Scientist: The target is a VOC family protein from Chitinimonas, possibly one domain of it, and the binder is a 64-residue minibinder. What are the two starting sequences?

Colleague: Both are numbered along the chain.

Target: MNALNWFEIPANDLQRAIGFYQSVLGLSFTPDTCFDDVEIAVFPHSETGVGGALVKAAHLQPNAQGTIAYLGTSELDAVLARVPTAGGAVLKPKTFLHEDIGHIAVIRDSEGNTVGLHMPMQ

Starting binder: SMRRMTAEERRQFDELFRLGLEKVKRARGGRPPTKNEVMQVFTMVNIHFQDGRLPRALRKMRAQ

Folding the sequences together gives this model.
């Protein structure tokens, strides 16, 4: 069992954030229609996996300093190449850590959050 | 930042949360919401609370 059960990534512009993560990571987000006047975008997850959402809310502001979640990808080079075009920035380039771990990188997303990326050994 | 909740806001929060979970259960054909779906509903109800919109959100949900 992992320590993380749910995560929220703040967005100032929800559609911009959805577009960023879709183009960079190839993720398909599920809109939530439970409440008509509130919109979140749910990250793909297995039913028992760790879920999370992009959230536009006054109490949750994008920021460059704070908790860094590392999101997974099997295509780190291609992901990093798309980041600047999608409206983000690469802060730490693709970096090999260890044969048991693989590679990491750190980016700034379209909203101004600092986000990690992890590509396990392929 | 998160703000403190009055007793009336807590009652409204709990009721809206219950209605949200019932809506998800109906969409699942009566099966209980998953843990992630529970957190999704919480996230959205908390937005209504932080924005001072619990009474409006309750009225909209009850009208459905």
């Amino acid at each position: 069992m992992n320590a993380l059960n749910w995560f929220e990534i703040p967005a100032n512009d929800l559609q911009r954030a959805i577009g960023f993560y879709q183009s960079v990571l190839g993720l398909s987000f599920t809109p939530d229609t439970c409440f008509d006047d509130v919109e979140i975008a749910v990250f793909p997850h297995s039913e028992t996996g760790v879920g999370g959402a992009l959230v536009k809310a006054a109490h949750l502001q994008p920021n460059a300093q704070g908790t860094i979640a590392y999101l997974g990808t099997s295509e780190l080079d291609a992901v990093l190449a798309r980041v600047p075009t999608a409206g983000g920035a690469v802060l730490k380039p693709k970096t090999f850590l260890h044969e048991d771990i693989g590679h990491i990188a750190v980016i700034r997303d379209s909203e101004g959050n600092t986000v990690g990326l992890h590509m396990p050994m392929q | 930042s998160m703000r403190r909740m009055t007793a009336e806001e807590r009652r409204q929060f709990d009721e809206l949360f219950r209605l949200g979970l019932e809506k998800v259960k109906r969409a699942r054909g009566g099966r209980p919401p998953t843990k992630n779906e529970v957190m999704q509903v919480f996230t959205m109800v908390n937005i209504h609370f932080q924005d001072g919109r619990l009474p409006r959100a309750l009225r909209k949900m009850r009208a459905q």

Scientist: How does the starting design sit?

Colleague: Helix 2 of the binder does most of the work. Its M44 and H48 lie against the target's F35 and V38, its Q40 and M39 meet the target's W6, and its I47 reaches the target's V55 and A57. Helix 1 adds L16 on the target's F35 and K23 at the backbone of T33 and C34. Around the rim, binder arginines face target acids: R28 pairs with E47, and R56 with D37. All of this is modelled, not measured: each mutation's effect comes from comparing how a structure prediction model rates the interfaces.

Scientist: The first trial pairs D51A with R56K. Binder D51, on helix 2, only grazes the target's A58, while R56, on helix 3, forms a salt bridge with the target's D37. What happens?

Colleague: The pair is computed to be neutral, so the incumbent stays. A51 has no steady contact, and K56 keeps its positive charge but hardly meets D37. Perhaps this rim salt bridge counts for little in the prediction.

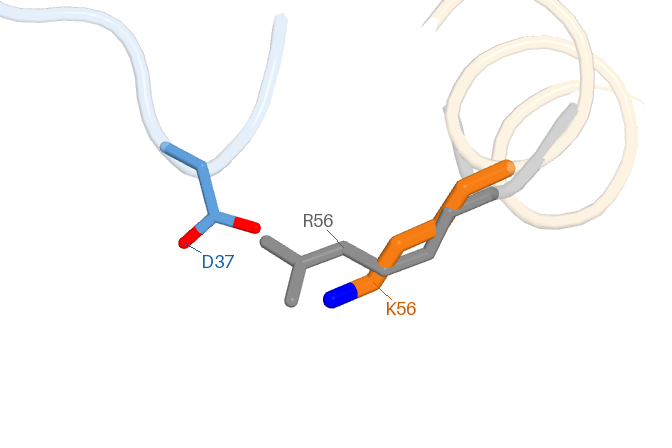
Close-up of R56K, with the old side chain in gray, the new one in orange and the target's D37 in blue. In every panel, a dashed line is a polar contact in that particular model; only those that persist from model to model count as bonds in the text.

Scientist: Next come K23R and I47L together. K23 hydrogen-bonds to the backbone of the target's T33 and C34, and I47 packs against V38, V55 and A57. Does the incumbent change?

Colleague: No, this pair is computed to be unfavorable. R23 still bonds to the backbone of C34 but not T33, and L47 keeps V55 and A57 but loses V38. Contacts from binder Q40 to W6 and from T43 to E8 also disappear. Leucine's different shape may fill the pocket less well, but the trial can't say which mutation does the harm.

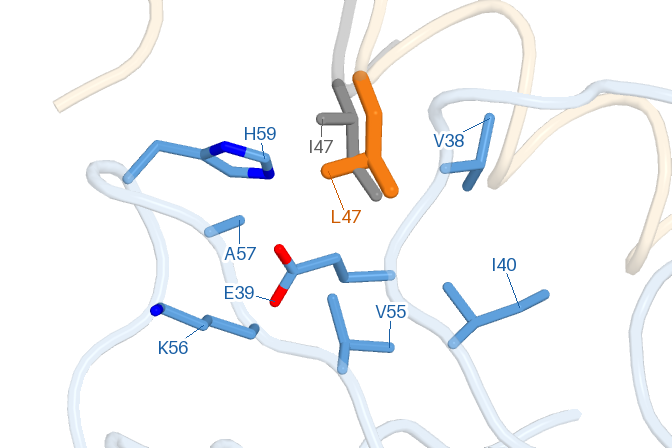
Close-up of I47L, with the target's V38, V55 and A57 among the residues drawn.

Scientist: Now a single mutation, Q40I. Q40 sits on helix 2, packs on the target's W6 and V42, and hydrogen-bonds to D32. Is giving up that bond affordable?

Colleague: It appears so: Q40I is computed to be favorable and becomes the new incumbent. I40 still packs on W6 and V42, without the bond to D32. A likely reason is that a greasy side chain suits these two nonpolar neighbors better than an amide does.

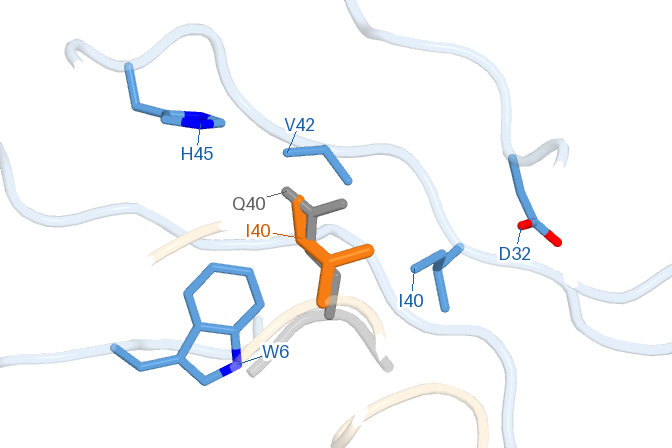
Close-up of Q40I, with the target's W6, D32 and V42 among the residues drawn.

Scientist: With I40 in place, the next trial is S1N. S1 is in the loop at the binder's start and comes only marginally near the target's H59.

Colleague: That one is computed to be neutral, and the incumbent holds. N1 gains a hydrogen bond with H59, but it runs backbone to backbone, so the asparagine side chain isn't what makes it. That may be why the swap matters so little.

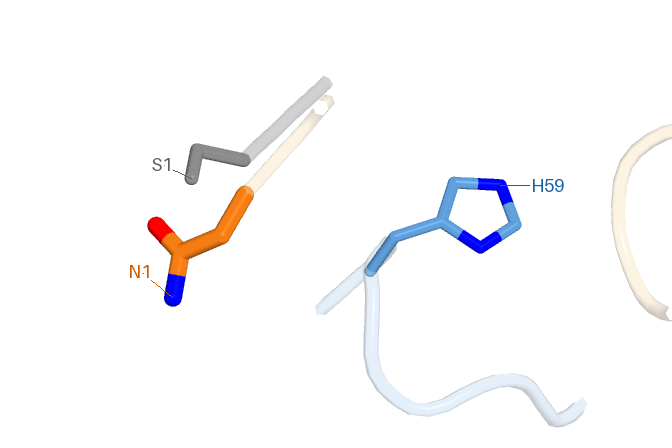
Close-up of S1N beside the target's H59.

Scientist: What about K35R? K35 is at the start of helix 2, and its side chain hydrogen-bonds to the backbone of the target's G49.

Colleague: There is no real change; K35R is computed to be neutral and isn't kept. R35 holds the bond to G49 and adds one to the target's N5. Both side chains are long and positively charged, which probably makes them interchangeable here.

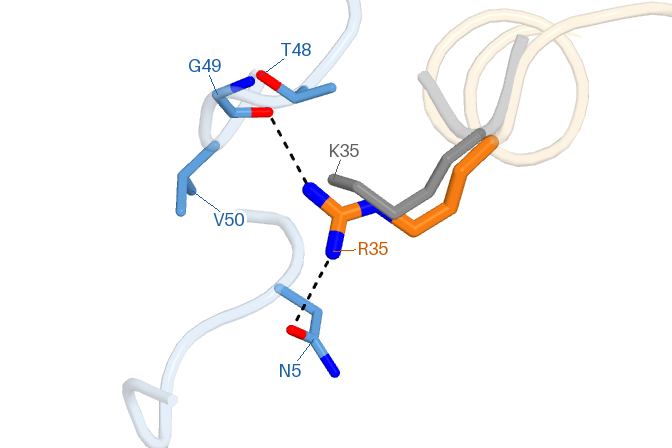
Close-up of K35R, with the target's N5, T48, G49 and V50.

Scientist: Then H48L, in the middle of helix 2. H48 packs on the target's F35 and V38.

Colleague: H48L is computed to be favorable, so the incumbent now carries both I40 and L48. L48 keeps F35 and V38 and also touches D37. Elsewhere, binder V41 packs on F35, T43 on the target's I40, and N46 hydrogen-bonds to H59. Leucine is nonpolar, which plausibly suits F35 and V38 better than histidine's polar ring.

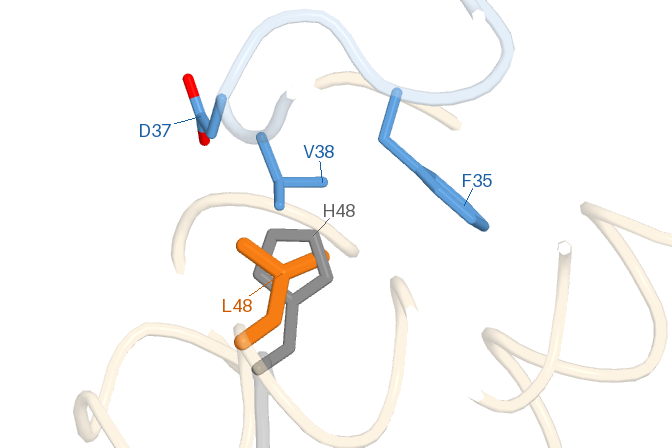
Close-up of H48L, with the target's F35, D37 and V38.

Scientist: The next trial goes to the rim with R28Q. R28, on helix 1, makes a salt bridge with the target's E47. Does removing the charge cost anything?

Colleague: Nothing that registers: it is computed to be neutral, and the incumbent stays. Q28 has no steady contact, and binder M2 also loses its packing on H59. The charge pair with E47 seems to add little to the predicted interface.

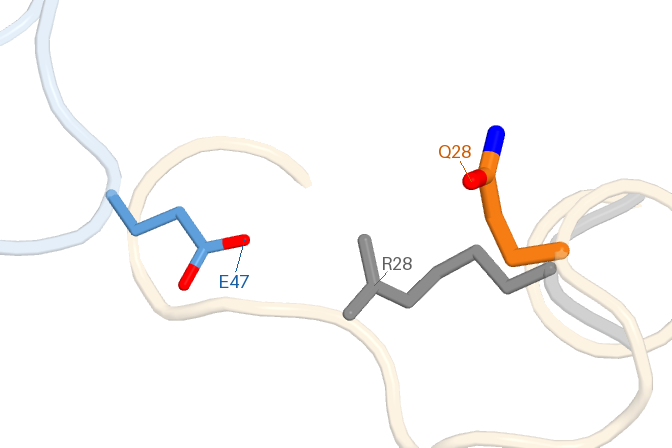
Close-up of R28Q near the target's E47.

Scientist: And R53K? R53 is on helix 3, where it packs on the target's D37 and hydrogen-bonds to its backbone.

Colleague: R53K is also computed to be neutral, and R53 remains. K53 scarcely meets D37, while binder K60 moves from packing on D37 to a salt bridge with D36. One positive charge may partly stand in for another beside these two acids.

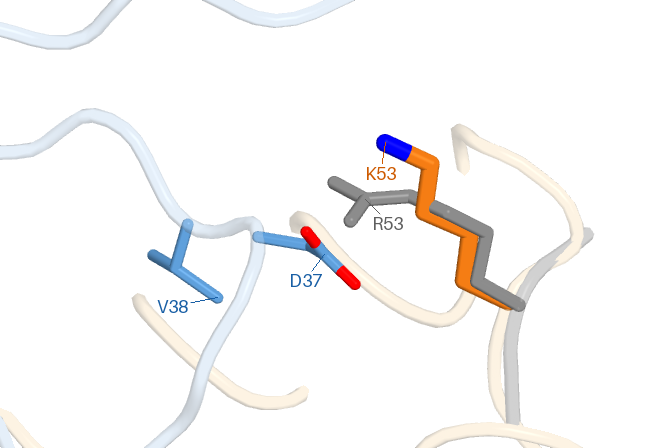
Close-up of R53K, with the target's D37 and V38.

Scientist: Position 28 returns with R28N, a shorter polar side chain in place of the arginine that pairs with E47.

Colleague: The result matches the glutamine's: computed to be neutral, and not carried forward. N28 makes no steady contact either. Two uncharged replacements now suggest that the salt bridge to E47 is dispensable in the model.

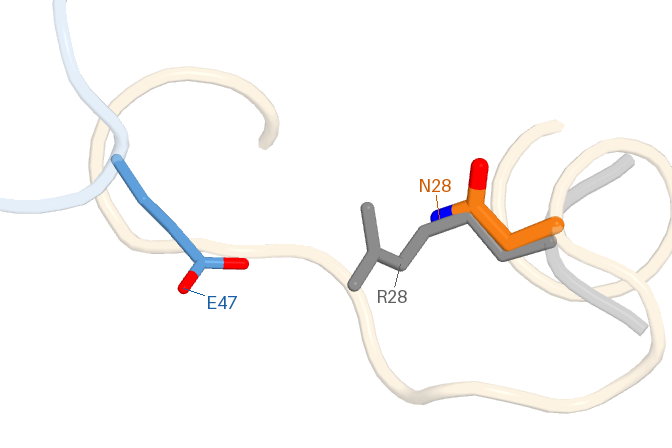
Close-up of R28N near the target's E47.

Scientist: Next is M39F, on helix 2. M39 packs on the target's W6, so this sets an aromatic ring beside another.

Colleague: The swap is computed to be neutral, leaving M39 in the incumbent. F39 packs on W6 and also reaches N5, while K60 loses its packing on D37. Both side chains are large and nonpolar, so W6 may find them much alike.

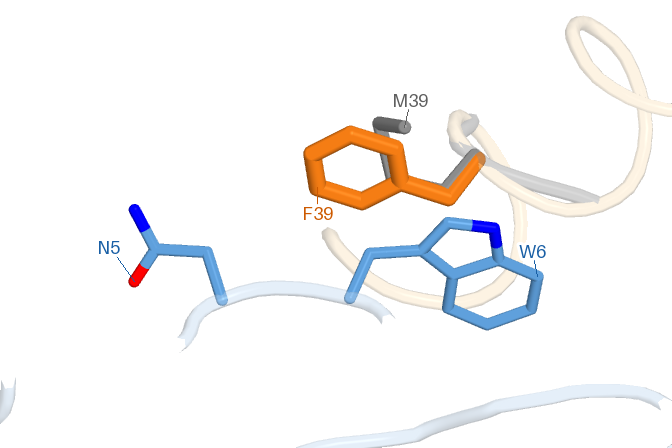
Close-up of M39F, with the target's N5 and W6.

Scientist: Then two helix 3 mutations together, R56Y and K60L. Both old residues form salt bridges with the target's D37, and K60 packs on it too. Two positive charges go at once.

Colleague: Even so, the pair is computed to be neutral, and the incumbent is unchanged. Neither Y56 nor L60 has a steady contact, and R53 stops packing on D37. Again, charge pairing at this edge seems to carry little weight, though a gain from one mutation could hide a loss from the other.

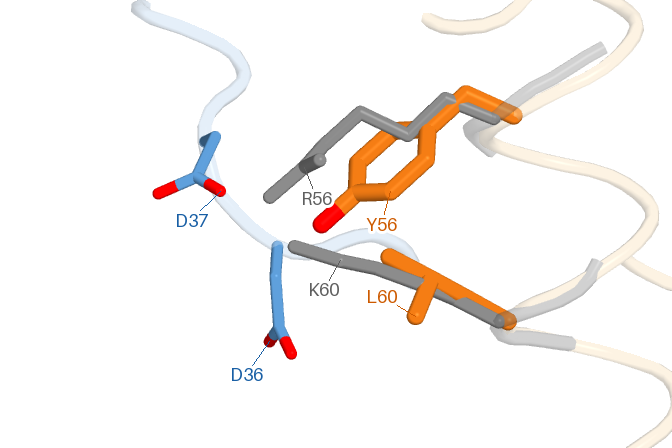
Close-up of R56Y and K60L, with the target's D36 and D37.

Scientist: Now M39H and M44Q, both on helix 2. M39 packs on the target's W6. M44 is more buried, against D32, C34, F35, V38 and I40. Can two more polar side chains work there?

Colleague: Together they are computed to be favorable, and both enter the incumbent beside I40 and L48. H39 stays on W6. The Q44 side chain hydrogen-bonds to the backbone of D32 and C34 while still packing on F35, V38 and I40. Glutamine can offer both polar and packing contacts, which may be the advantage, but the two mutations are never separated. Around them, K60 gains a salt bridge with D36, and R56 loses its own with D37.

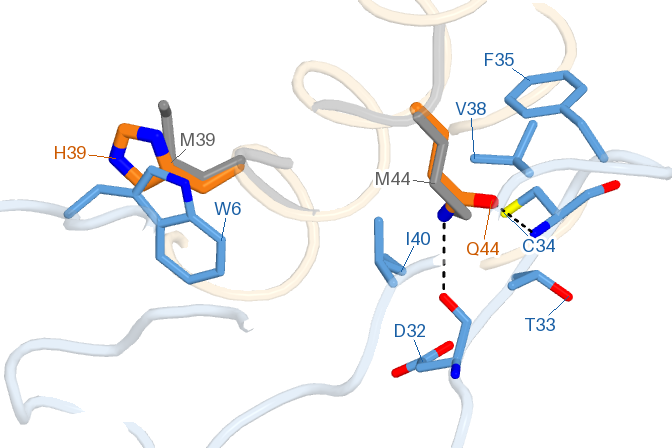
Close-up of M39H and M44Q, with the target's W6, D32, C34, F35, V38 and I40 among the residues drawn.

Scientist: K23R comes back, this time with I40E. K23 bonds to the backbone of the target's C34, and binder I40 packs on W6, D32 and V42.

Colleague: This pair is computed to be unfavorable, so K23 and I40 stay. R23 keeps the contacts with C34. E40 still touches W6 and V42 but loses D32. A negative charge among nonpolar side chains and near an aspartate is a plausible culprit, though K23R can't be cleared.

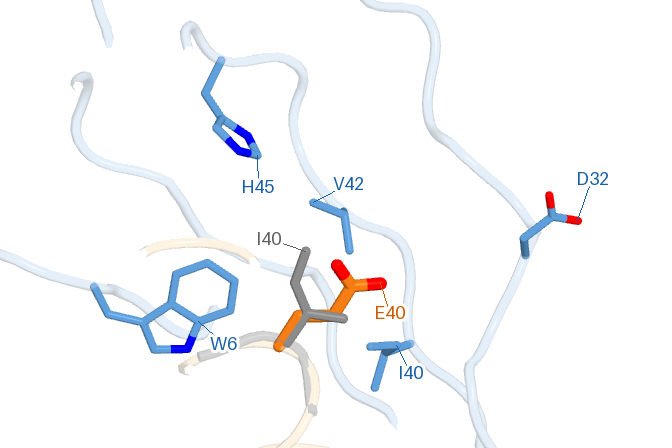
Close-up of I40E, with the target's W6, D32 and V42 among the residues drawn.

Scientist: K35R is tried again on the updated incumbent. K35 now packs on the target's T48 as well as bonding to the backbone of G49.

Colleague: The answer repeats: computed to be neutral, with K35 retained. R35 keeps the G49 bond but not the T48 packing, and this time it makes no bond to N5. Either long, positive side chain seems to serve.

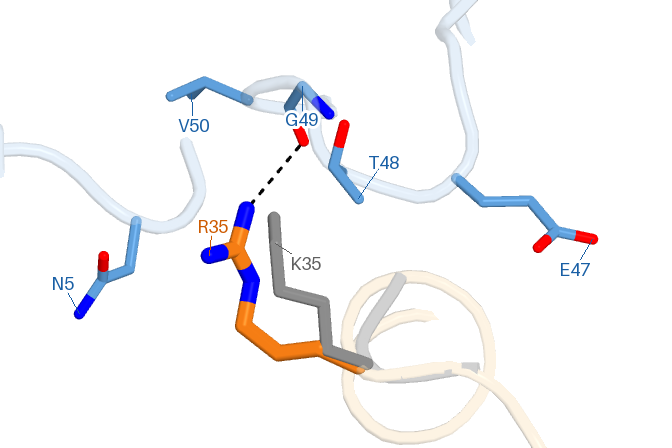
Close-up of K35R, with the target's N5, E47, T48, G49 and V50.

Scientist: And S1V, back at the loop residue that grazes H59?

Colleague: S1V is computed to be neutral, and S1 stays. V1 makes the same marginal contact with H59, so there is little for a side chain to change.

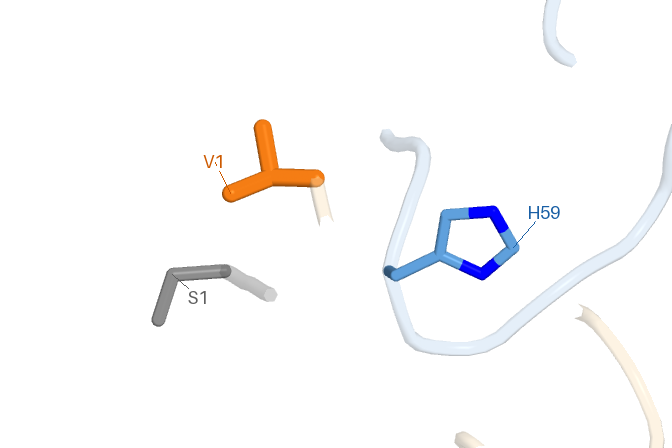
Close-up of S1V beside the target's H59, with the old binder laid onto the new pose.

Scientist: L16F is next. L16, on helix 1, packs on the target's F35, and phenylalanine would put ring against ring.

Colleague: It is computed to be unfavorable, so L16 remains. F16 still packs on F35, T43 packs on the target's I40, and D51 gains a hydrogen bond to the backbone of A58. The listed contacts don't explain the loss; the bulkier ring may simply fit less well.

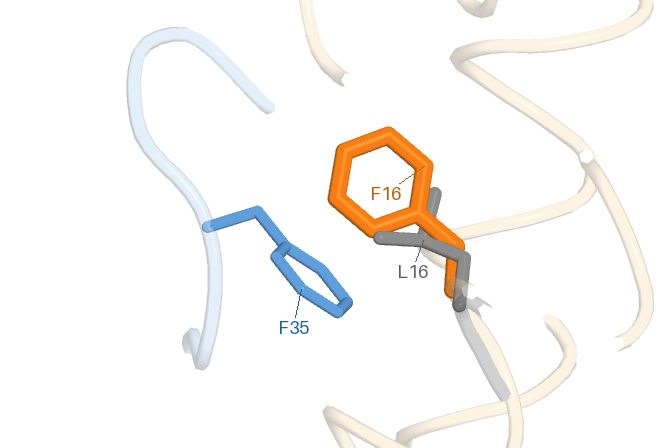
Close-up of L16F against the target's F35.

Scientist: Then Q44E. Q44 bonds to the backbone of D32 and C34 and packs on T33, F35, V38 and I40. Glutamate is nearly the same size but negatively charged.

Colleague: Q44E is computed to be neutral, and Q44 stays. E44 bonds to the backbone of C34 and F35 but loses the bond to D32, and binder I40 no longer packs on D32. The similar size probably preserves most of the packing.

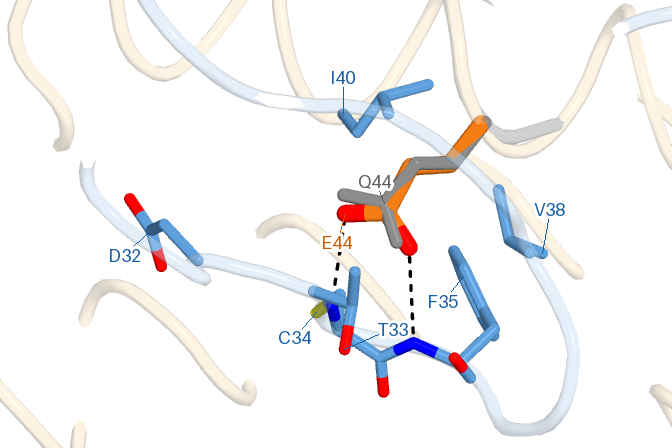
Close-up of Q44E, with the target's D32, T33, C34, F35, V38 and I40.

Scientist: The next mutation is L48A, which trims the leucine that packs on the target's F35 and V38.

Colleague: L48A is computed to be unfavorable, and L48 is kept. A48 has no steady contact. R56 regains its salt bridge with D37, and K23 its bond to the backbone of T33, yet neither makes up the difference. Alanine is probably too small to cover F35 and V38.

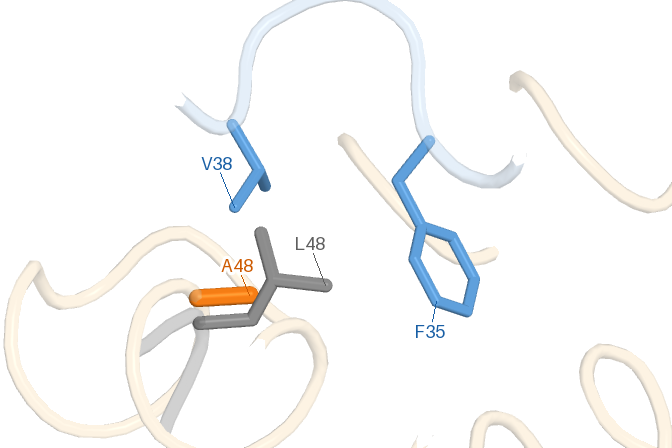
Close-up of L48A, with the target's F35 and V38.

Scientist: That closes the series. Which design stands at the end?

Colleague: The incumbent with Q40I, H48L, M39H and M44Q. It is computed to be far more favorable than the start, with a confidently predicted interface. Whether it binds in reality is unknown.

Final binder: SMRRMTAEERRQFDELFRLGLEKVKRARGGRPPTKNEVHIVFTQVNILFQDGRLPRALRKMRAQ

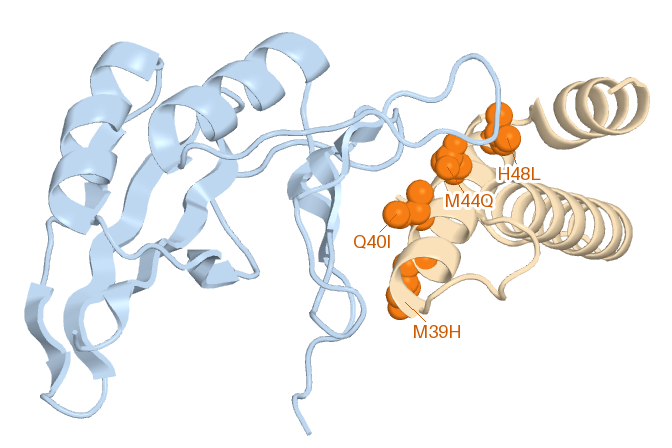
The whole final complex, with the target in pale blue, the binder in pale orange and the side chains that differ from the start as orange spheres.

Scientist: So what does this target want from a binder?

Colleague: The predictions favor a helix laid over the target's F35 and V38, with its neighboring positions on W6 and V42. Position 48 wants a nonpolar side chain of real size: leucine does better than histidine or alanine. Position 40 favors isoleucine over glutamine, and glutamate there appears only in an unfavorable pair. At 16, leucine is preferred to phenylalanine, so filling more space isn't always a gain.

Scientist: And the polar positions?

Colleague: Position 44 suits a side chain that packs and also bonds to the target's backbone near D32 and C34. Glutamine does both, and glutamate does about as well, but glutamine's advantage over methionine is seen only alongside M39H. Position 39 needs something that covers W6; methionine and phenylalanine rank alike, and histidine's own share is unknown. Position 35 accepts lysine or arginine.

Scientist: What should a designer avoid?

Colleague: Shrinking 48 or enlarging 16, above all. Be wary of a negative charge at 40, and of changing K23 or I47, since those mutations occur only in unfavorable pairs. Don't count on rim salt bridges either: losing the one from R28 to E47, or those from helix 3 to D37, leaves the prediction about level. The predictions reward a well-fitted center more than extra charge at the edge.